A nanobody series against the UPF0102 protein HMPREF3121_04605

A site made of a helix lying beside a β-strand poses two chemical problems at once. The strand offers backbone amides and carbonyls that need hydrogen-bond partners in register, while the helix presents small residues, an aromatic ring and a basic end to be met by side chains. The target here, the UPF0102 protein HMPREF3121_04605 from Actinomycetes, presents such a site to a nanobody (VHH). All structures and effects below are computed rather than measured, with each effect resting on how a structure prediction model rates the interface.

Target sequence: MTRAGRKKQAERRRLGAAGETAAVGFLKGRGLTLIGTNVRVGRDELDAVFLDGDAVVVVEVKTRSTAMMGDGLAAVTGRKMRSLRRGVARWLRETGRDCDHVRFDVVDVRPAGGELTLEWFRGVA

Starting nanobody: QVQLVESGGGLVQPGGSLRLSCAASGFTFSNYEMTWVRQAPGKGPEWIATIKANGDEYYADSTKGRFTISRDNAKNTLYLQMTSLKPEDTALYYCARVTVSPNTYTATLYRGPGTQVTVSS

Co-folded model of the target and the binder:
């Protein structure tokens, strides 16, 4: 990876962290109860974990900073989905939480000029 | 026409305090969820705090316990009281009106031009 590539990667990480906090604020305003952010369980990491009624909701936050991220649906790869499922299962065991079901959501955050647009995709898997 | 104008920024030493104001016009202020967002140079926007029309307040972890959002609906003004300021709080701070789309899964924030806060010794 070139020096320019490393700088672009670091910028994406900083933007991702800002996007995660924006998504948390948005979801709390929609009535979800926050349980944790950046939850590390083994080698897996969950961006945010919420309660929505009796469901545990694992939220993956995607921040888009380029035009190539326009109207595309914020899909979660099969590999990432396996990581999220493994992570939440371990998290439930370690915390002793009894839950009726787990839901996986995505929040897409797109900053553009003077606007910030958030799009919430419920039940992506 | 919708306008949001922030004020109260400036240069402050670490550990100091500032109160930011956001004057709103062109819409029924009391009906809208309002938020503070900050943006440091070279970074993406960071949500700080939200206050709903019913008065419920929500805070980002990075500023929780140090920043307080409030509103005065009679004056059409949103506030952010900032205490225990740190150099990493240096950013352009702007208020935004939150508009939720009819499908309820999308929101757009209309922002003001912002007020600069610089925390430096």
């Amino acid at each position: 990876m070139t020096r320019a590539g490393r700088k672009k990667q670091a910028e994406r990480r900083r933007l991702g962290a800002a996007g995660e906090t924006a998504a948390v604020g948005f979801l709390k305003g929609r009535g979800l109860t926050l349980i944790g952010t950046n939850v590390r369980v083994g080698r897996d990491e969950l961006d945010a974990v919420f309660l929505d009624g009796d469901a545990v909701v694992v939220v993956e936050v995607k921040t888009r900073s380029t035009a190539m991220m326009g109207d595309g649906l914020a899909a979660v790869t099969g590999r990432k989905m396996r990581s999220l499922r493994r992570g939440v299962a371990r998290w439930l065991r370690e915390t002793g939480r009894d839950c009726d079901h787990v839901r996986f959501d995505v929040v897409d955050v797109r900053p553009a000029g003077g606007e910030l647009t958030l799009e919430w995709f419920r039940g992506v898997a | 026409q919708v306008q949001l104008v922030e004020s109260g920024g400036g240069l402050v030493q670490p550990g100091g305090s500032l109160r930011l104001s956001c004057a709103a016009s062109g819409f029924t202020f009391s009906n809208y969820e309002m938020t503070w967002v900050r943006q440091a140079p070279g970074k993406g926007p960071e949500w700080i705090a939200t206050i709903k029309a019913n008065g419920d307040e929500y805070y980002a972890d990075s500023t929780k316990g140090r920043f307080t959002i409030s509103r005065d609906n009679a004056k059409n003004t949103l506030y952010l009281q900032m205490t225990s300021l740190k150099p990493e709080d240096t950013a352009l701070y702007y208020c935004a009106r939150v508009t939720v789309s009819p499908n309820t899964y999308t929101a757009t924030l209309y922002r003001g031009p912002g007020t600069q806060v610089t925390v430096s010794s």

In the starting model, CDR3 runs along the strand, with binder Y105, A107 and L109 making main-chain hydrogen bonds to target W120, L118 and L116, respectively. On the helix, binder W47 covers target T21 and G25, and binder Y58 lies against target K28 and G29. Binder K52 donates a hydrogen bond to the backbone of target G29, and binder E33 forms a salt bridge with target R30. Each round makes its replacements in the incumbent, the best nanobody so far, and is judged against it.

1. T104G, in CDR3, is predicted to be advantageous and gives a new incumbent. The threonine has no consistent partner, whereas the glycine just grazes target F26, R30 and W120. Such faint contacts explain little, but removing the side chain may let the loop settle closer or turn more easily into its strand.

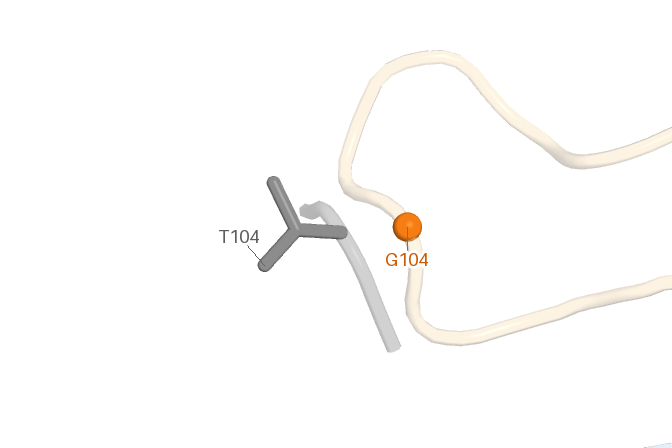
The T104G site, with no target residue near enough to draw; close-ups show the old side chain in gray, the new one in orange and any target residues in blue. Only one of the repeated predictions is pictured each time, with dashes for its possible hydrogen bonds; the discussion ignores those that don't recur across predictions.

2. G104A with Y105F, both in CDR3, brings a large predicted loss. In the incumbent, binder Y105 lies against target W120 and R122 and also hydrogen-bonds to R122; the variant cannot be placed with confidence. The added methyl may crowd the loop, or the missing hydroxyl may cost a polar contact, and this round cannot separate the two.

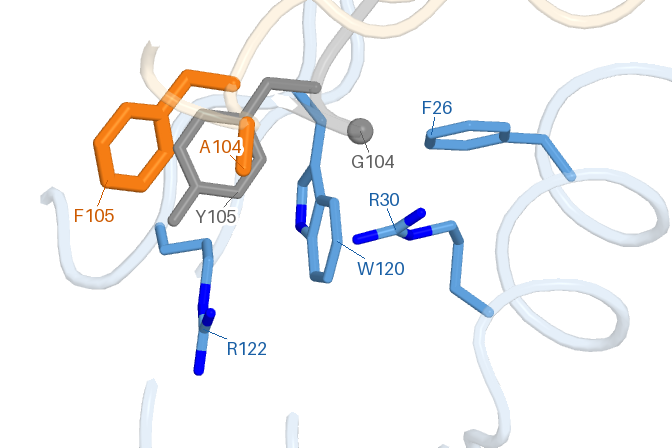
G104A and Y105F with target F26, R30, W120 and R122.

3. With A107V, predicted affinity falls steeply. This CDR3 alanine rests on target F26 while its backbone pairs with target L118, and the valine variant has no reliable docking geometry. Main-chain pairing probably holds the side chain so near the ring that a branched group fits poorly.

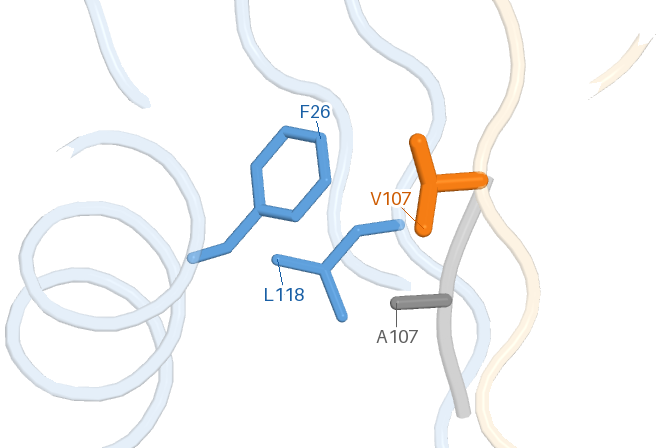
A107V beside target F26 and L118.

4. G104W is predicted to destabilize the complex severely. The glycine's glancing approach to target F26, R30 and W120 gives way to a model with no trustworthy arrangement. Since glycine also outperforms threonine, this position seems to need minimal bulk or the backbone freedom of glycine.

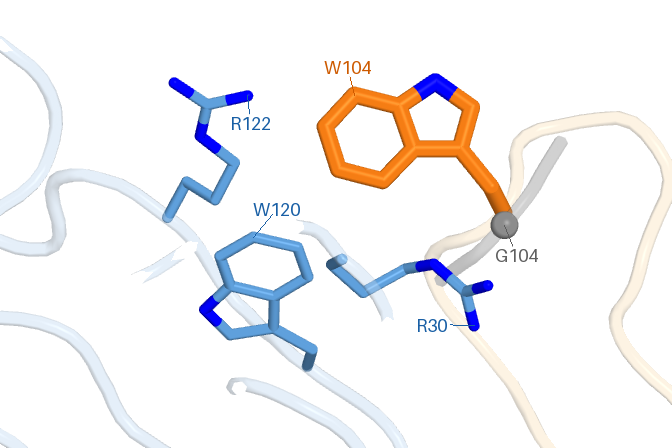
G104W with target R30, W120 and R122.

5. E33R in CDR1, together with Y110F in CDR3, is predicted to be highly damaging. Beforehand, binder E33 pairs with target R30 and binder Y110 leans on target E115; afterward, the binding mode is uncertain. Facing one arginine with another is the likelier culprit, although the lost tyrosine hydroxyl may contribute.

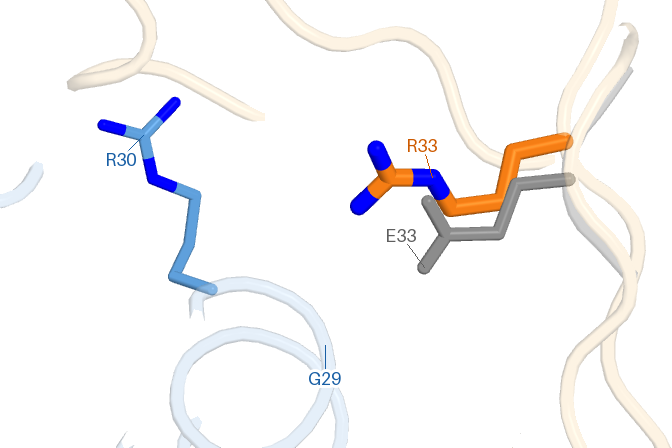
E33R near target G29 and R30.

6. E33D gives a predicted loss. Aspartate keeps the charge but is a methylene shorter, and the salt bridge to target R30 disappears. Binder K52 also stops packing against target G29, and a new contact between binder V100 and target F26 does not compensate. Reach appears to matter as well as charge.

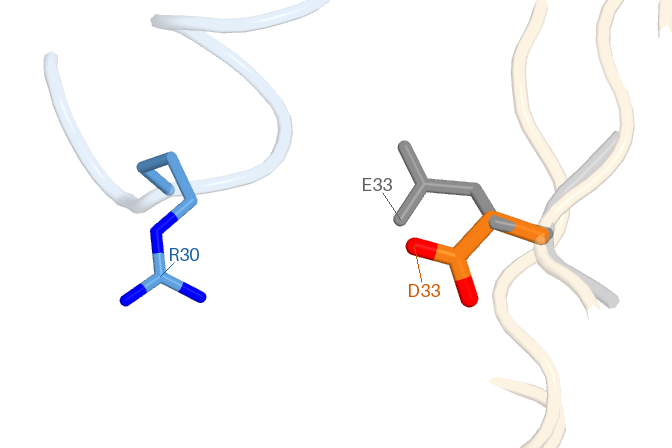
E33D and target R30.

7. Y59D in CDR2 and L109I in CDR3 are together predicted to stabilize the complex, and both are carried forward. Binder residue 59 keeps its backbone hydrogen bond to target K28. The isoleucine, like the leucine, sits against target A22 and L118 and pairs with the backbone of target L116. An acid near the lysine or a better aliphatic fit could help, but the unchanged contacts neither explain the gain nor assign it.

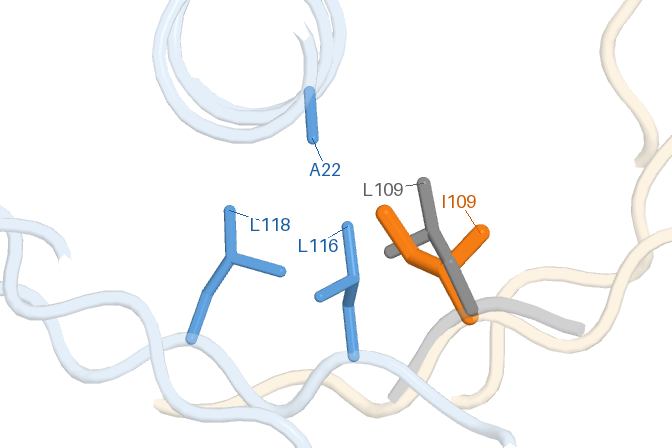
L109I with target A22, L116 and L118.

8. V100T, in CDR3, lowers predicted affinity. Valine packs against target R30, while threonine only brushes that residue and target F26. The two side chains are nearly the same shape, so a methyl probably suits the arginine's aliphatic stem better than a hydroxyl does.

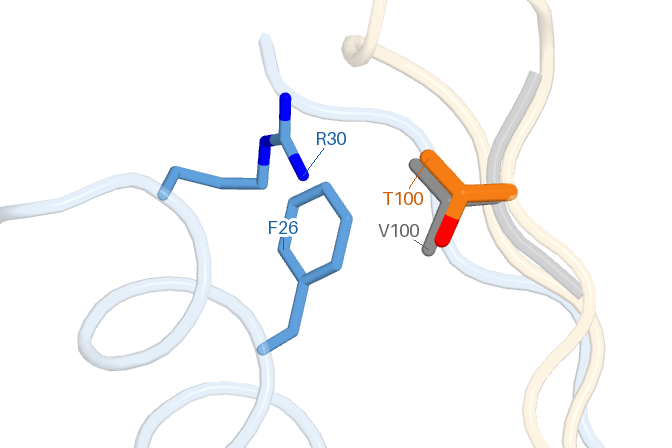
V100T beside target F26 and R30.

9. Combining Y58S in CDR2 with A107L in CDR3 produces a large predicted loss. The tyrosine covers target K28 and G29 and hydrogen-bonds to the backbone of target G25 and G29; serine makes no lasting contact. The leucine keeps the strand pairing and touches target L118 as well as F26. Elsewhere, binder E33 loses its salt bridge, and binder P45 and W47 lose their packing on target A17 and G25, respectively, although binder Y110 gains target G114. The nanobody seems to shift away from the helix, and either replacement could be responsible.

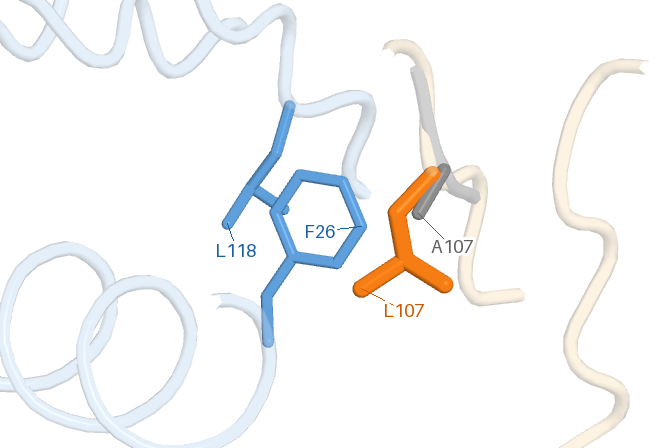
A107L with target F26 and L118.

10. The CDR3 pair T106V and I109W is predicted to be damaging. Valine lies against target E119 just as threonine does. Tryptophan retains the contact with target A22 and the backbone bond to target L116 but loses target L118, while binder T108 gains a hydrogen bond to target T117. A flat indole may fit between helix and strand less well than isoleucine, though neither replacement is tested alone.

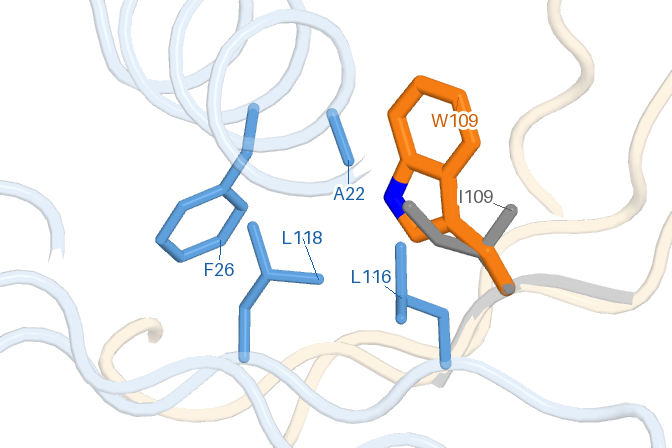
I109W among target A22, F26, L116 and L118.

11. With K52E, in CDR2, predicted affinity falls sharply. The lysine lies near the like charge of target R30, so reversal looks attractive on paper. However, it also packs against target G29 and hydrogen-bonds to its backbone, whereas glutamate only skims both residues. Carbonyls at the C-terminal end of a helix favor a positively charged donor, which probably outweighs the repulsion.

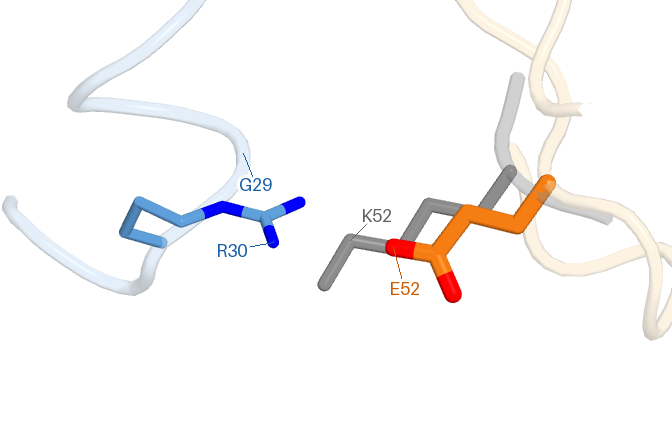
K52E near target G29 and R30.

12. T99A, in CDR3, yields a predicted gain, and this variant becomes the incumbent. Neither residue makes a persistent contact with the target, so the interface offers no direct explanation. An effect on the conformation of the loop is possible.

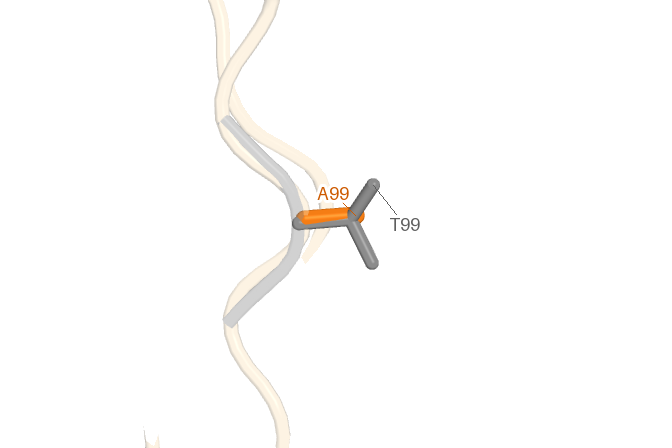
The T99A site, with no target residue close enough to show.

13. K52P is predicted to destabilize the complex greatly. Proline gives up both the packing and the hydrogen bond at target G29, and binder D59 loses its backbone bond to target K28. Like glutamate, proline has no side-chain donor, which supports the reading from round 11; it may also distort CDR2.

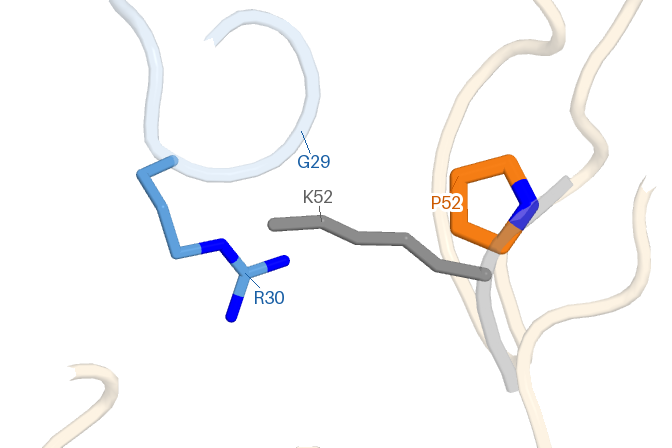
K52P with target G29 and R30.

14. E57T, in CDR2, is predicted to be tolerated, with essentially no change, and the incumbent keeps E57. Neither side chain engages the target consistently. Neighboring binder Y58 loses its hydrogen bond to the backbone of target G29, suggesting that this bond by itself contributes little.

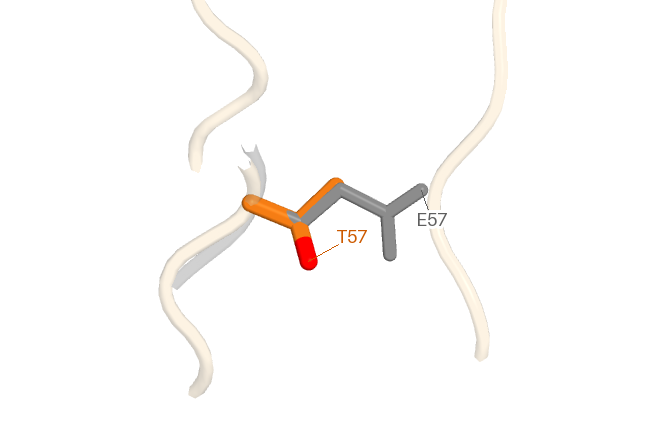
The E57T site, with no target residue within drawing range.

15. E33Y in CDR1 with G104L in CDR3 gives a heavy predicted loss. The variant has no dependable placement, so its contacts cannot be read. Tyrosine cannot reproduce the salt bridge to target R30, and leucine adds bulk where glycine approaches target F26, R30 and W120. Earlier single replacements make both suspect, but their shares are unknown.

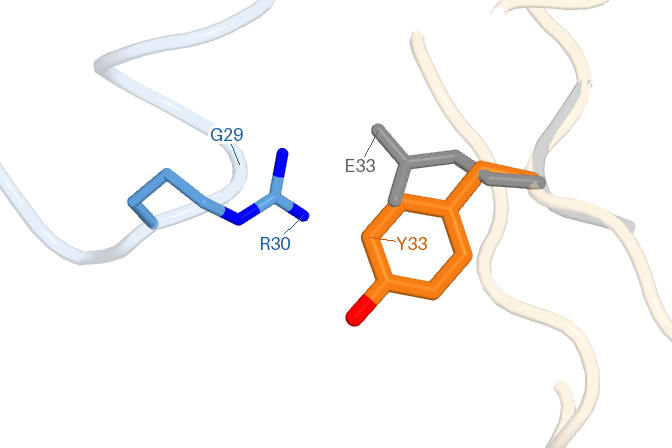
E33Y, laid onto the earlier design's pose, with target G29 and R30.

The best design of the series is the incumbent from round 12, carrying Y59D, T99A, T104G and L109I. Its predicted binding is far better than that of the starting nanobody, and its interface is modelled with moderate confidence.

Final nanobody: QVQLVESGGGLVQPGGSLRLSCAASGFTFSNYEMTWVRQAPGKGPEWIATIKANGDEYDADSTKGRFTISRDNAKNTLYLQMTSLKPEDTALYYCARVAVSPNGYTATIYRGPGTQVTVSS

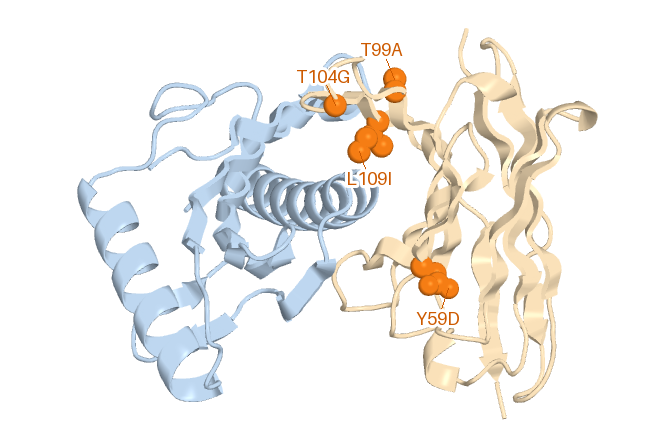
The whole final complex, with the target in pale blue, the binder in pale orange and side chains that differ from the start as orange spheres.

Along the target strand, the predictions favor a CDR3 that pairs through the backbones of binder Y105, A107 and I109. They prefer glycine at 104 leading into that segment, a small alanine at 107 against target F26, and an aliphatic side chain at 109 against target A22 and L118. Binder I109 is favored only as tested, together with D59, and A99 is favored without an evident contact. The final model also has a salt bridge from binder R97 to target E115 and framework P45 and W47 lying on the helix, although no round tests these positions.

At the basic end of the helix, the predictions favor a glutamate at binder position 33, long enough to reach target R30, a nonpolar valine at 100 against the same arginine, and a lysine at 52 donating to the backbone of target G29. An aromatic ring at 58 is probably worth keeping too. They disfavor added bulk at 104 or 107, a shorter acid at 33, a hydroxyl at 100, and trading the donor at 52 for a seemingly better charge match.